Target, a bacterial PilZ domain-containing protein: MPKPKRIPPYPNSIGKSGSLTTIDGDYGFTIADKIVRPQTGMPEKLLCLQRIEFEDGKKELRLAYFIIGKKPKRRGKWVWGQYCTFIPPKDFKALVLEAQKRRWI

Starting design, a 93-residue minibinder: GLHLQFSFDSEDNAKKFHKEIKKLRKEIREKYGLSNAEVLFTPFDFEDKPSAPIFVLFEDEDGSISEEATEEIIKRAEALVAKYDDADMDVHQ

The site is built around target strands. The binder's second strand pairs backbone to backbone with target S19 and T21, and lays side chains against target L20, F29, F66, W80 and F86. Alongside are the target's prolines P8, P9 and P11 and a basic stretch comprising K71, K73, R74 and K77.

All structures and binding effects here are computed predictions, and none has been measured. Each step changes the current lead, initially the starting design, and only improvements are carried forward.

## Step 1: R29T/E38Q

The binder is altered by R29T/E38Q, and its predicted grip on the target stays about as it was. In the binder's first helix, R29 rests against target I23, which the shorter threonine only grazes. On the second strand, Q38 still lies against target T22 but lacks the glutamate's hydrogen bond to target Y83. Neither lost contact seems essential, and the starting design remains the current lead.

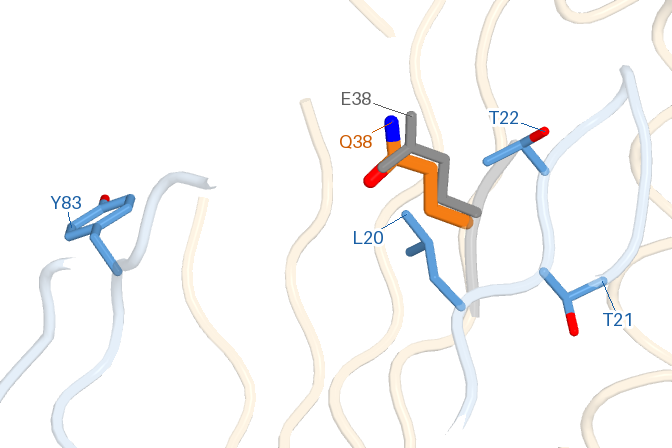
E38Q beside target L20, T21, T22 and Y83, with the old side chain in gray, the new one in orange and target residues in blue. These views use one predicted model apiece and draw its polar contacts as dashes; a bond that most other predictions lack is treated as absent in the text.

## Step 2: D9L/F41L

With D9L/F41L, the binder is predicted to bind less tightly. The binder's loop residue D9 forms salt bridges with target R74 and K77, whereas leucine merely leans on R74. On the second strand, L41 keeps the backbone hydrogen bond to target S19. Lost charge pairing is a plausible cause, but this pair cannot separate the two changes. Both are dropped.

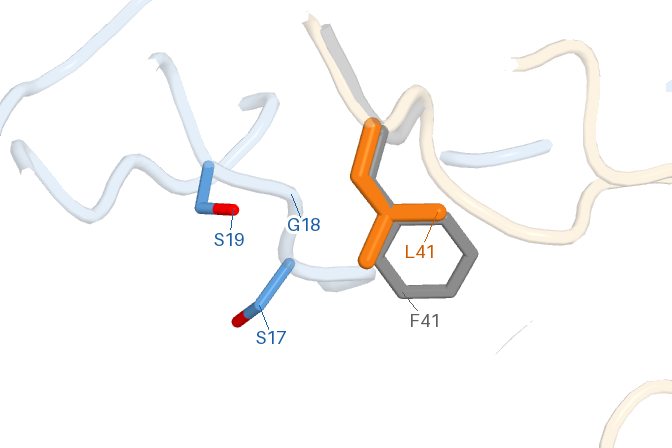
F41L beside target S17, G18 and S19.

## Step 3: L4I

For L4I, computed binding is about steady. Position 4, on the binder's first strand, has no lasting target contact with either of these similar hydrophobic residues. The hydrogen bond from binder T42 to target R62 disappears at no evident cost. L4 stays.

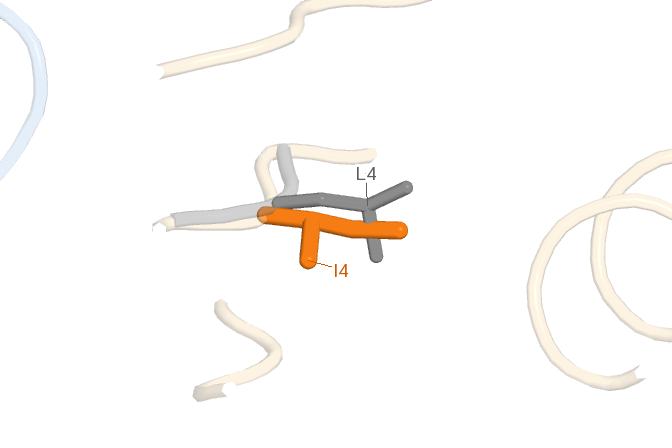
L4I, with no target residue near enough to be drawn.

## Step 4: E11D/F41Q

For the E11D/F41Q variant, we'd expect weaker binding than the current lead's. Binder E11, in the first helix, just brushes target K16, and the shorter aspartate has no lasting contact. Q41 preserves the backbone bond to target S19, while binder D9 loses its salt bridge to target K77.

Both variants that replace F41 fare worse, so its ring may help support the binder's strand, though each carries a second change. The current lead stands.

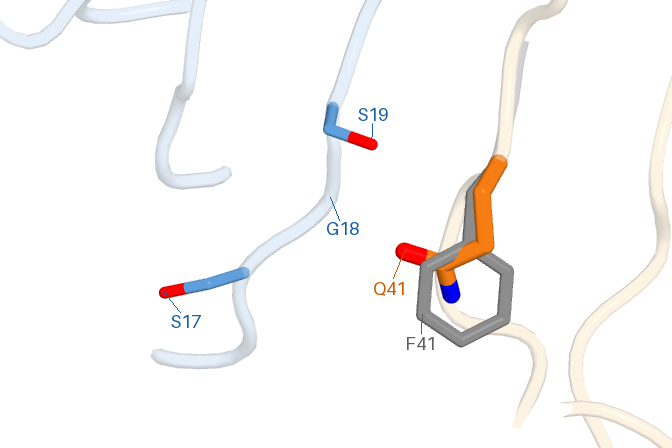
F41Q beside target S17, G18 and S19.

## Step 5: F55M

Within the binder, F55M increases predicted affinity for the target. On the third strand, F55 lies against target W80, Q82 and Y83. Methionine keeps W80 and Q82 but gives up Y83, and binder H3 now settles against Q82 and Y83. Farther off, binder E11 gains a salt bridge to target K16, while binder E38 and L40 lose touch with Y83.

A flexible hydrophobic chain may fit beside the target's tryptophan more easily than a rigid ring, letting the neighbours resettle. This variant becomes the current lead.

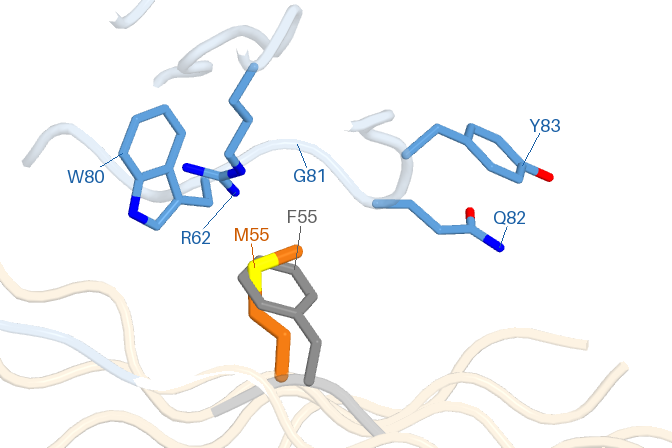
F55M beside target R62, W80, G81, Q82 and Y83.

## Step 6: D9M/V39A

Entry for the D9M/V39A variant. Predicted verdict: impaired binder. Methionine at binder position 9 touches target R74 but cannot replace the salt bridge. A39 keeps the backbone bond to target T21, although alanine generally favors a strand less than valine does. The bridge from binder E11 to target K16 also goes. Either change could be responsible, and neither is kept.

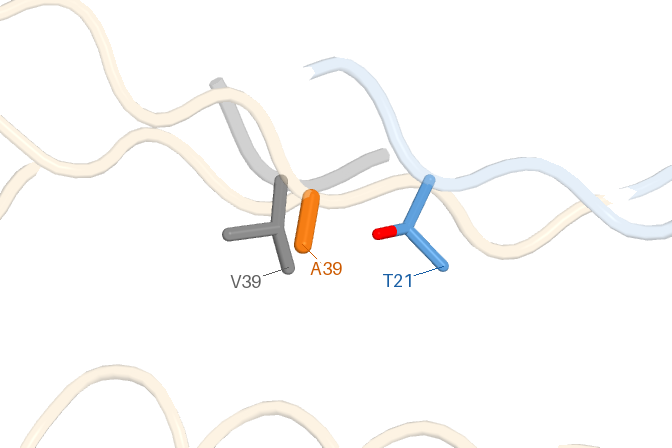
V39A beside target T21.

## Step 7: D88Q

The binder is altered by D88Q, and its modelled grip loosens. On the fourth strand, D88 lies against target K73, and glutamine reaches target K71 as well. That wider contact comes with the loss of a negative charge beside a very basic surface, which may matter more. Binder E11 again parts from target K16. D88 is retained.

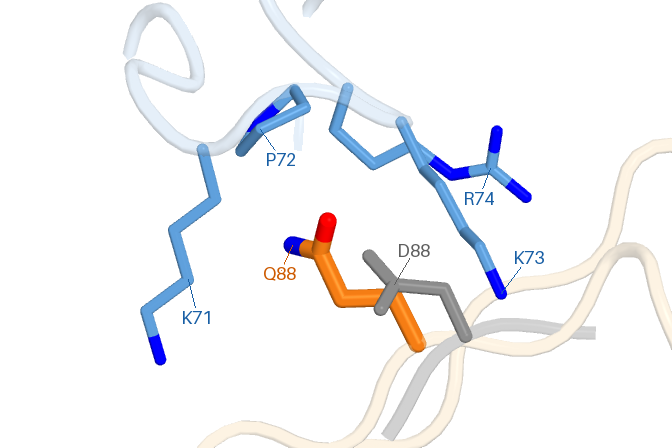
D88Q beside target K71, P72, K73 and R74.

## Step 8: F8W/P43H

With F8W/P43H, the binder is predicted to bind far less tightly. Position 8, on the binder's first strand, only skims target R74 with either ring. On the second strand, P43 nestles against target K16 and S17. Histidine trades that for a backbone hydrogen bond to S17, using the amide hydrogen that proline lacks.

Elsewhere, binder T42 loses its backbone bond to target W80, and binder K49 comes close to the like charge of target K77. These larger residues may distort the fit, but their separate effects are unknown. Both are discarded.

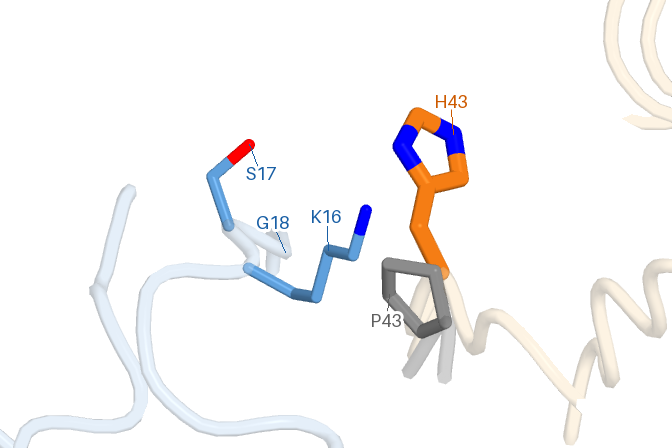
P43H beside target K16, S17 and G18.

## Step 9: E47V

For E47V, predicted binding is much lower. The binder's loop residue E47 rests on target P9, and valine touches both P9 and P11. However, binder F44 loses P11, binder T42 loses its backbone bond to target W80, and the salt bridge from binder E11 to target K16 breaks. A branched, nonpolar residue may reshape the loop and displace the preceding strand. E47 stays.

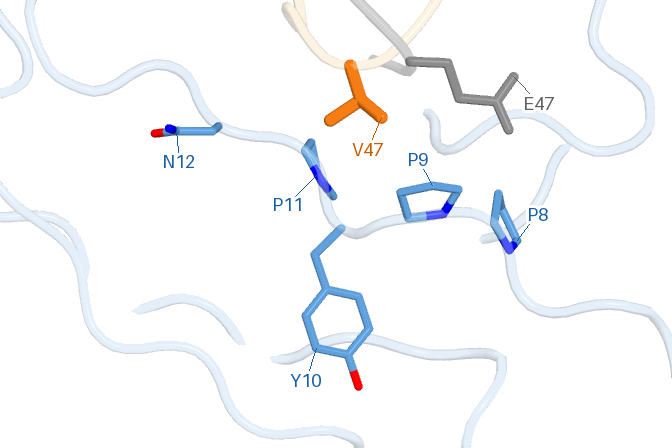
E47V beside target P8, P9, Y10, P11 and N12.

## Step 10: M89D

For the M89D variant, we'd expect binding to be far weaker than the current lead's. Position 89, on the binder's fourth strand, hydrogen bonds to target K71 through its backbone with either residue, so its own contact does not explain the drop. Aspartate is a poor strand former and may disrupt packing within the binder, which could account for distant binder E11 and D45 losing contacts with target K16. The change is dropped.

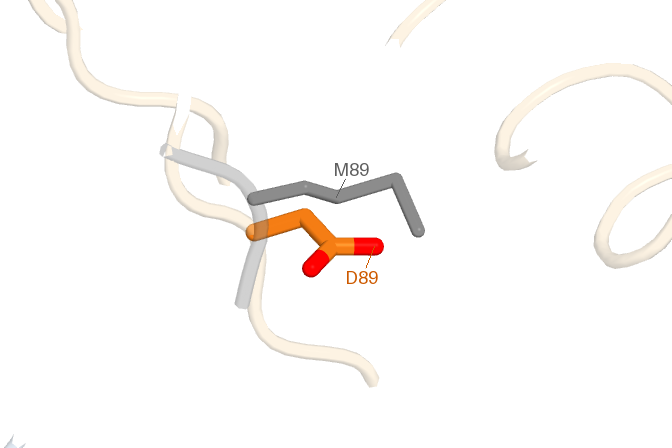
M89D, with no target residue close enough to be drawn.

## Step 11: D9L

Within the binder, D9L on its own decreases predicted affinity. The loop's salt bridge to target R74 gives way to simple packing, and binder T42 loses a hydrogen bond to target W80. Every variant with a hydrophobic residue at position 9 fares worse, and this one isolates the effect, suggesting that the arginine is best met by a carboxylate. D9 is kept.

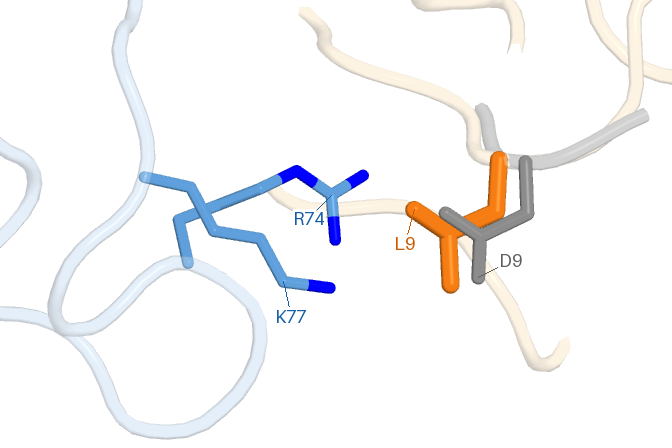
D9L beside target R74 and K77.

## Step 12: D86S

Entry for the D86S variant. Predicted verdict: roughly equivalent binder. This binder loop position makes only glancing contact with target R74 as either aspartate or serine, so its charge probably contributes little. Binder H92 gains a hydrogen bond to target Q82 without clear benefit. The current lead is unchanged.

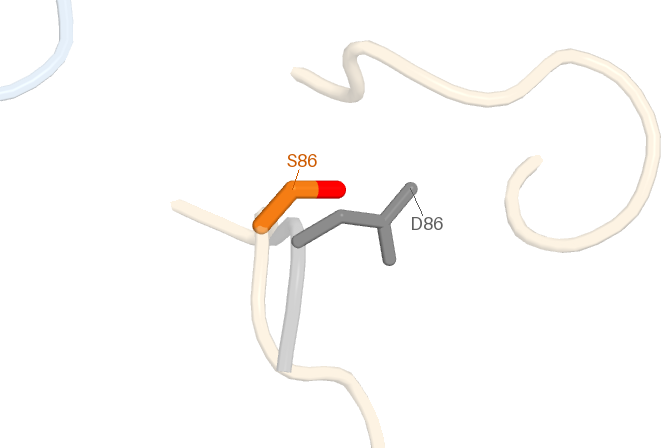
D86S, with no target residue in drawing range.

## Step 13: P53A/D90E

The binder is altered by P53A/D90E, and its predicted grip tightens. On the third strand, alanine lies against target W80 as proline does. On the fourth, E90 rests against target K71 in place of the aspartate's salt bridge. Binder P43 gains a backbone bond to target S13 and contact with G18, and binder M55 reaches target C84, while binder T42 gives up its hydrogen bonding to W80.

Proline and aspartate both tend to suit strands poorly, so replacing them may help the sheet seat itself, though neither change can be credited alone. This variant is the new current lead.

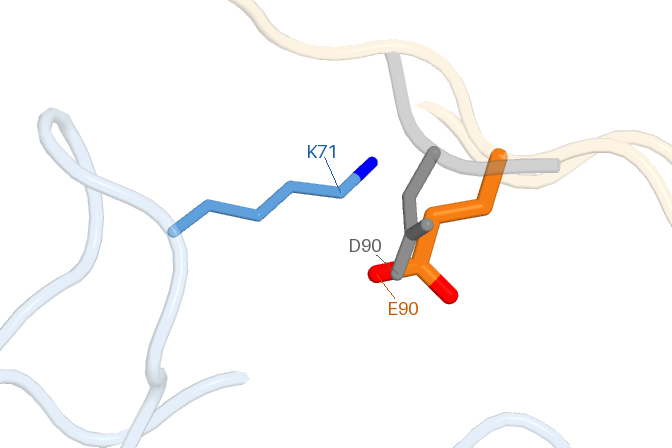
D90E beside target K71.

## Step 14: N36M/F46M

With N36M/F46M, the binder is predicted to bind about as tightly. Both positions are on its second strand. N36 has only a faint contact with target I23, and M36 has no lasting one. M46 holds target K77 and W78 as phenylalanine does but lets go of P8, while binder F44 picks up target P11. A ring seems dispensable at 46, but the pair is not adopted.

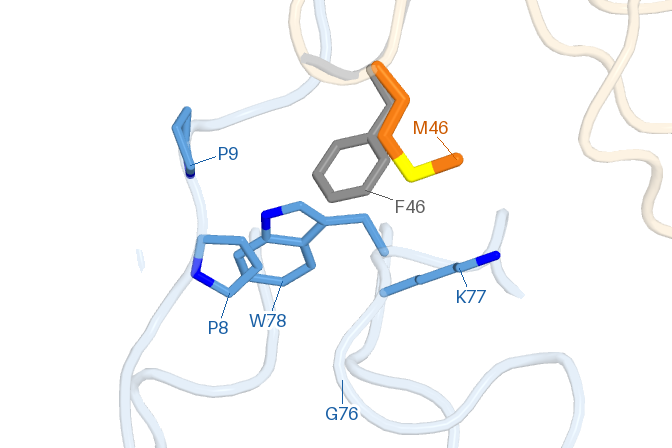
F46M beside target P8, P9, G76, K77 and W78.

## Step 15: H92N

For H92N, computed binding holds roughly steady. Near the end of the binder's fourth strand, both residues lie against target Q82 and hydrogen bond to it. An amide can apparently do the imidazole's job here. H92 remains.

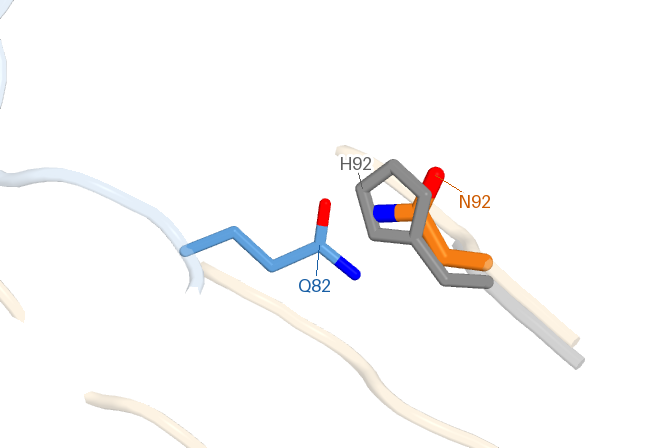
H92N beside target Q82.

## Step 16: E38Q/L40M

For the E38Q/L40M variant, we'd expect binding on par with the current lead's. On the binder's second strand, Q38 keeps the contact with target T22, again suggesting that this position needs no charge. M40 covers target L20 and F86 but misses F29, which leucine reaches. The patch seems to accept either hydrophobic chain, and the current lead stands.

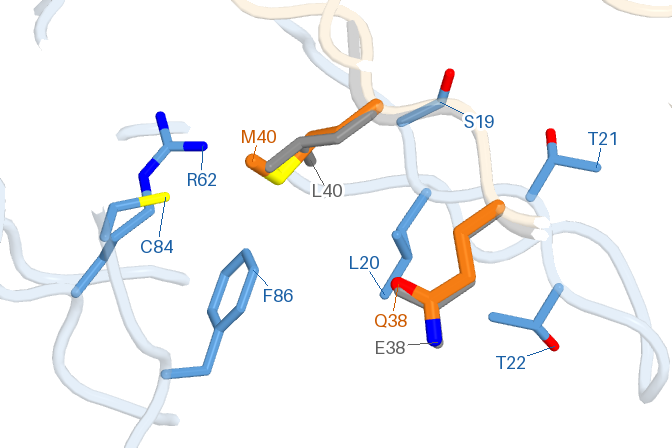
E38Q/L40M beside target S19, L20, T21, T22, R62, C84 and F86.

## The final design

The best design overall carries P53A/F55M/D90E. It is predicted to bind far better than the starting design, and its interface is modelled with confidence.

Final sequence: GLHLQFSFDSEDNAKKFHKEIKKLRKEIREKYGLSNAEVLFTPFDFEDKPSAAIMVLFEDEDGSISEEATEEIIKRAEALVAKYDDADMEVHQ

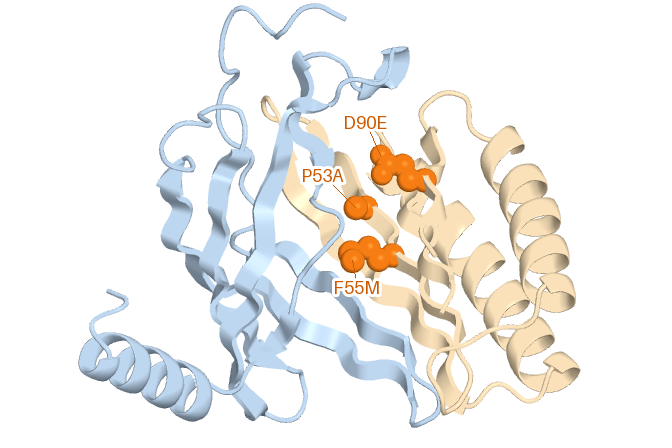
The whole final complex, with the target in pale blue, the binder in pale orange and the side chains that differ from the start as orange spheres.

## What this target wants

The predictions favor a binder strand that pairs with the target backbone, with binder V39, F41 and D45 bonding to target T21, S19 and N12. Hydrophobic side chains line it: leucine or methionine at 40 against target L20 and F86, F44 against target F66, and phenylalanine or methionine at 46 against target W78. Beside target W80, methionine is preferred to phenylalanine at binder position 55, and A53 is favored together with E90.

Acidic residues suit the target's basic surface where they face it. Binder D9 and D88 pair with target R74 in the final model, and binder E11 and D45 with target K16. Binder positions 4, 29, 36, 38, 86 and 92 appear to tolerate the changes tried, with 92 staying polar to meet target Q82.

The predictions argue against a hydrophobic residue at binder position 9, glutamine at 88 and especially valine at 47 or aspartate at 89. Replacing binder V39, F41 or P43 also looks risky, though each is tested only alongside another change. An added contact is a poor guide by itself, since the modelled interface can lose more elsewhere.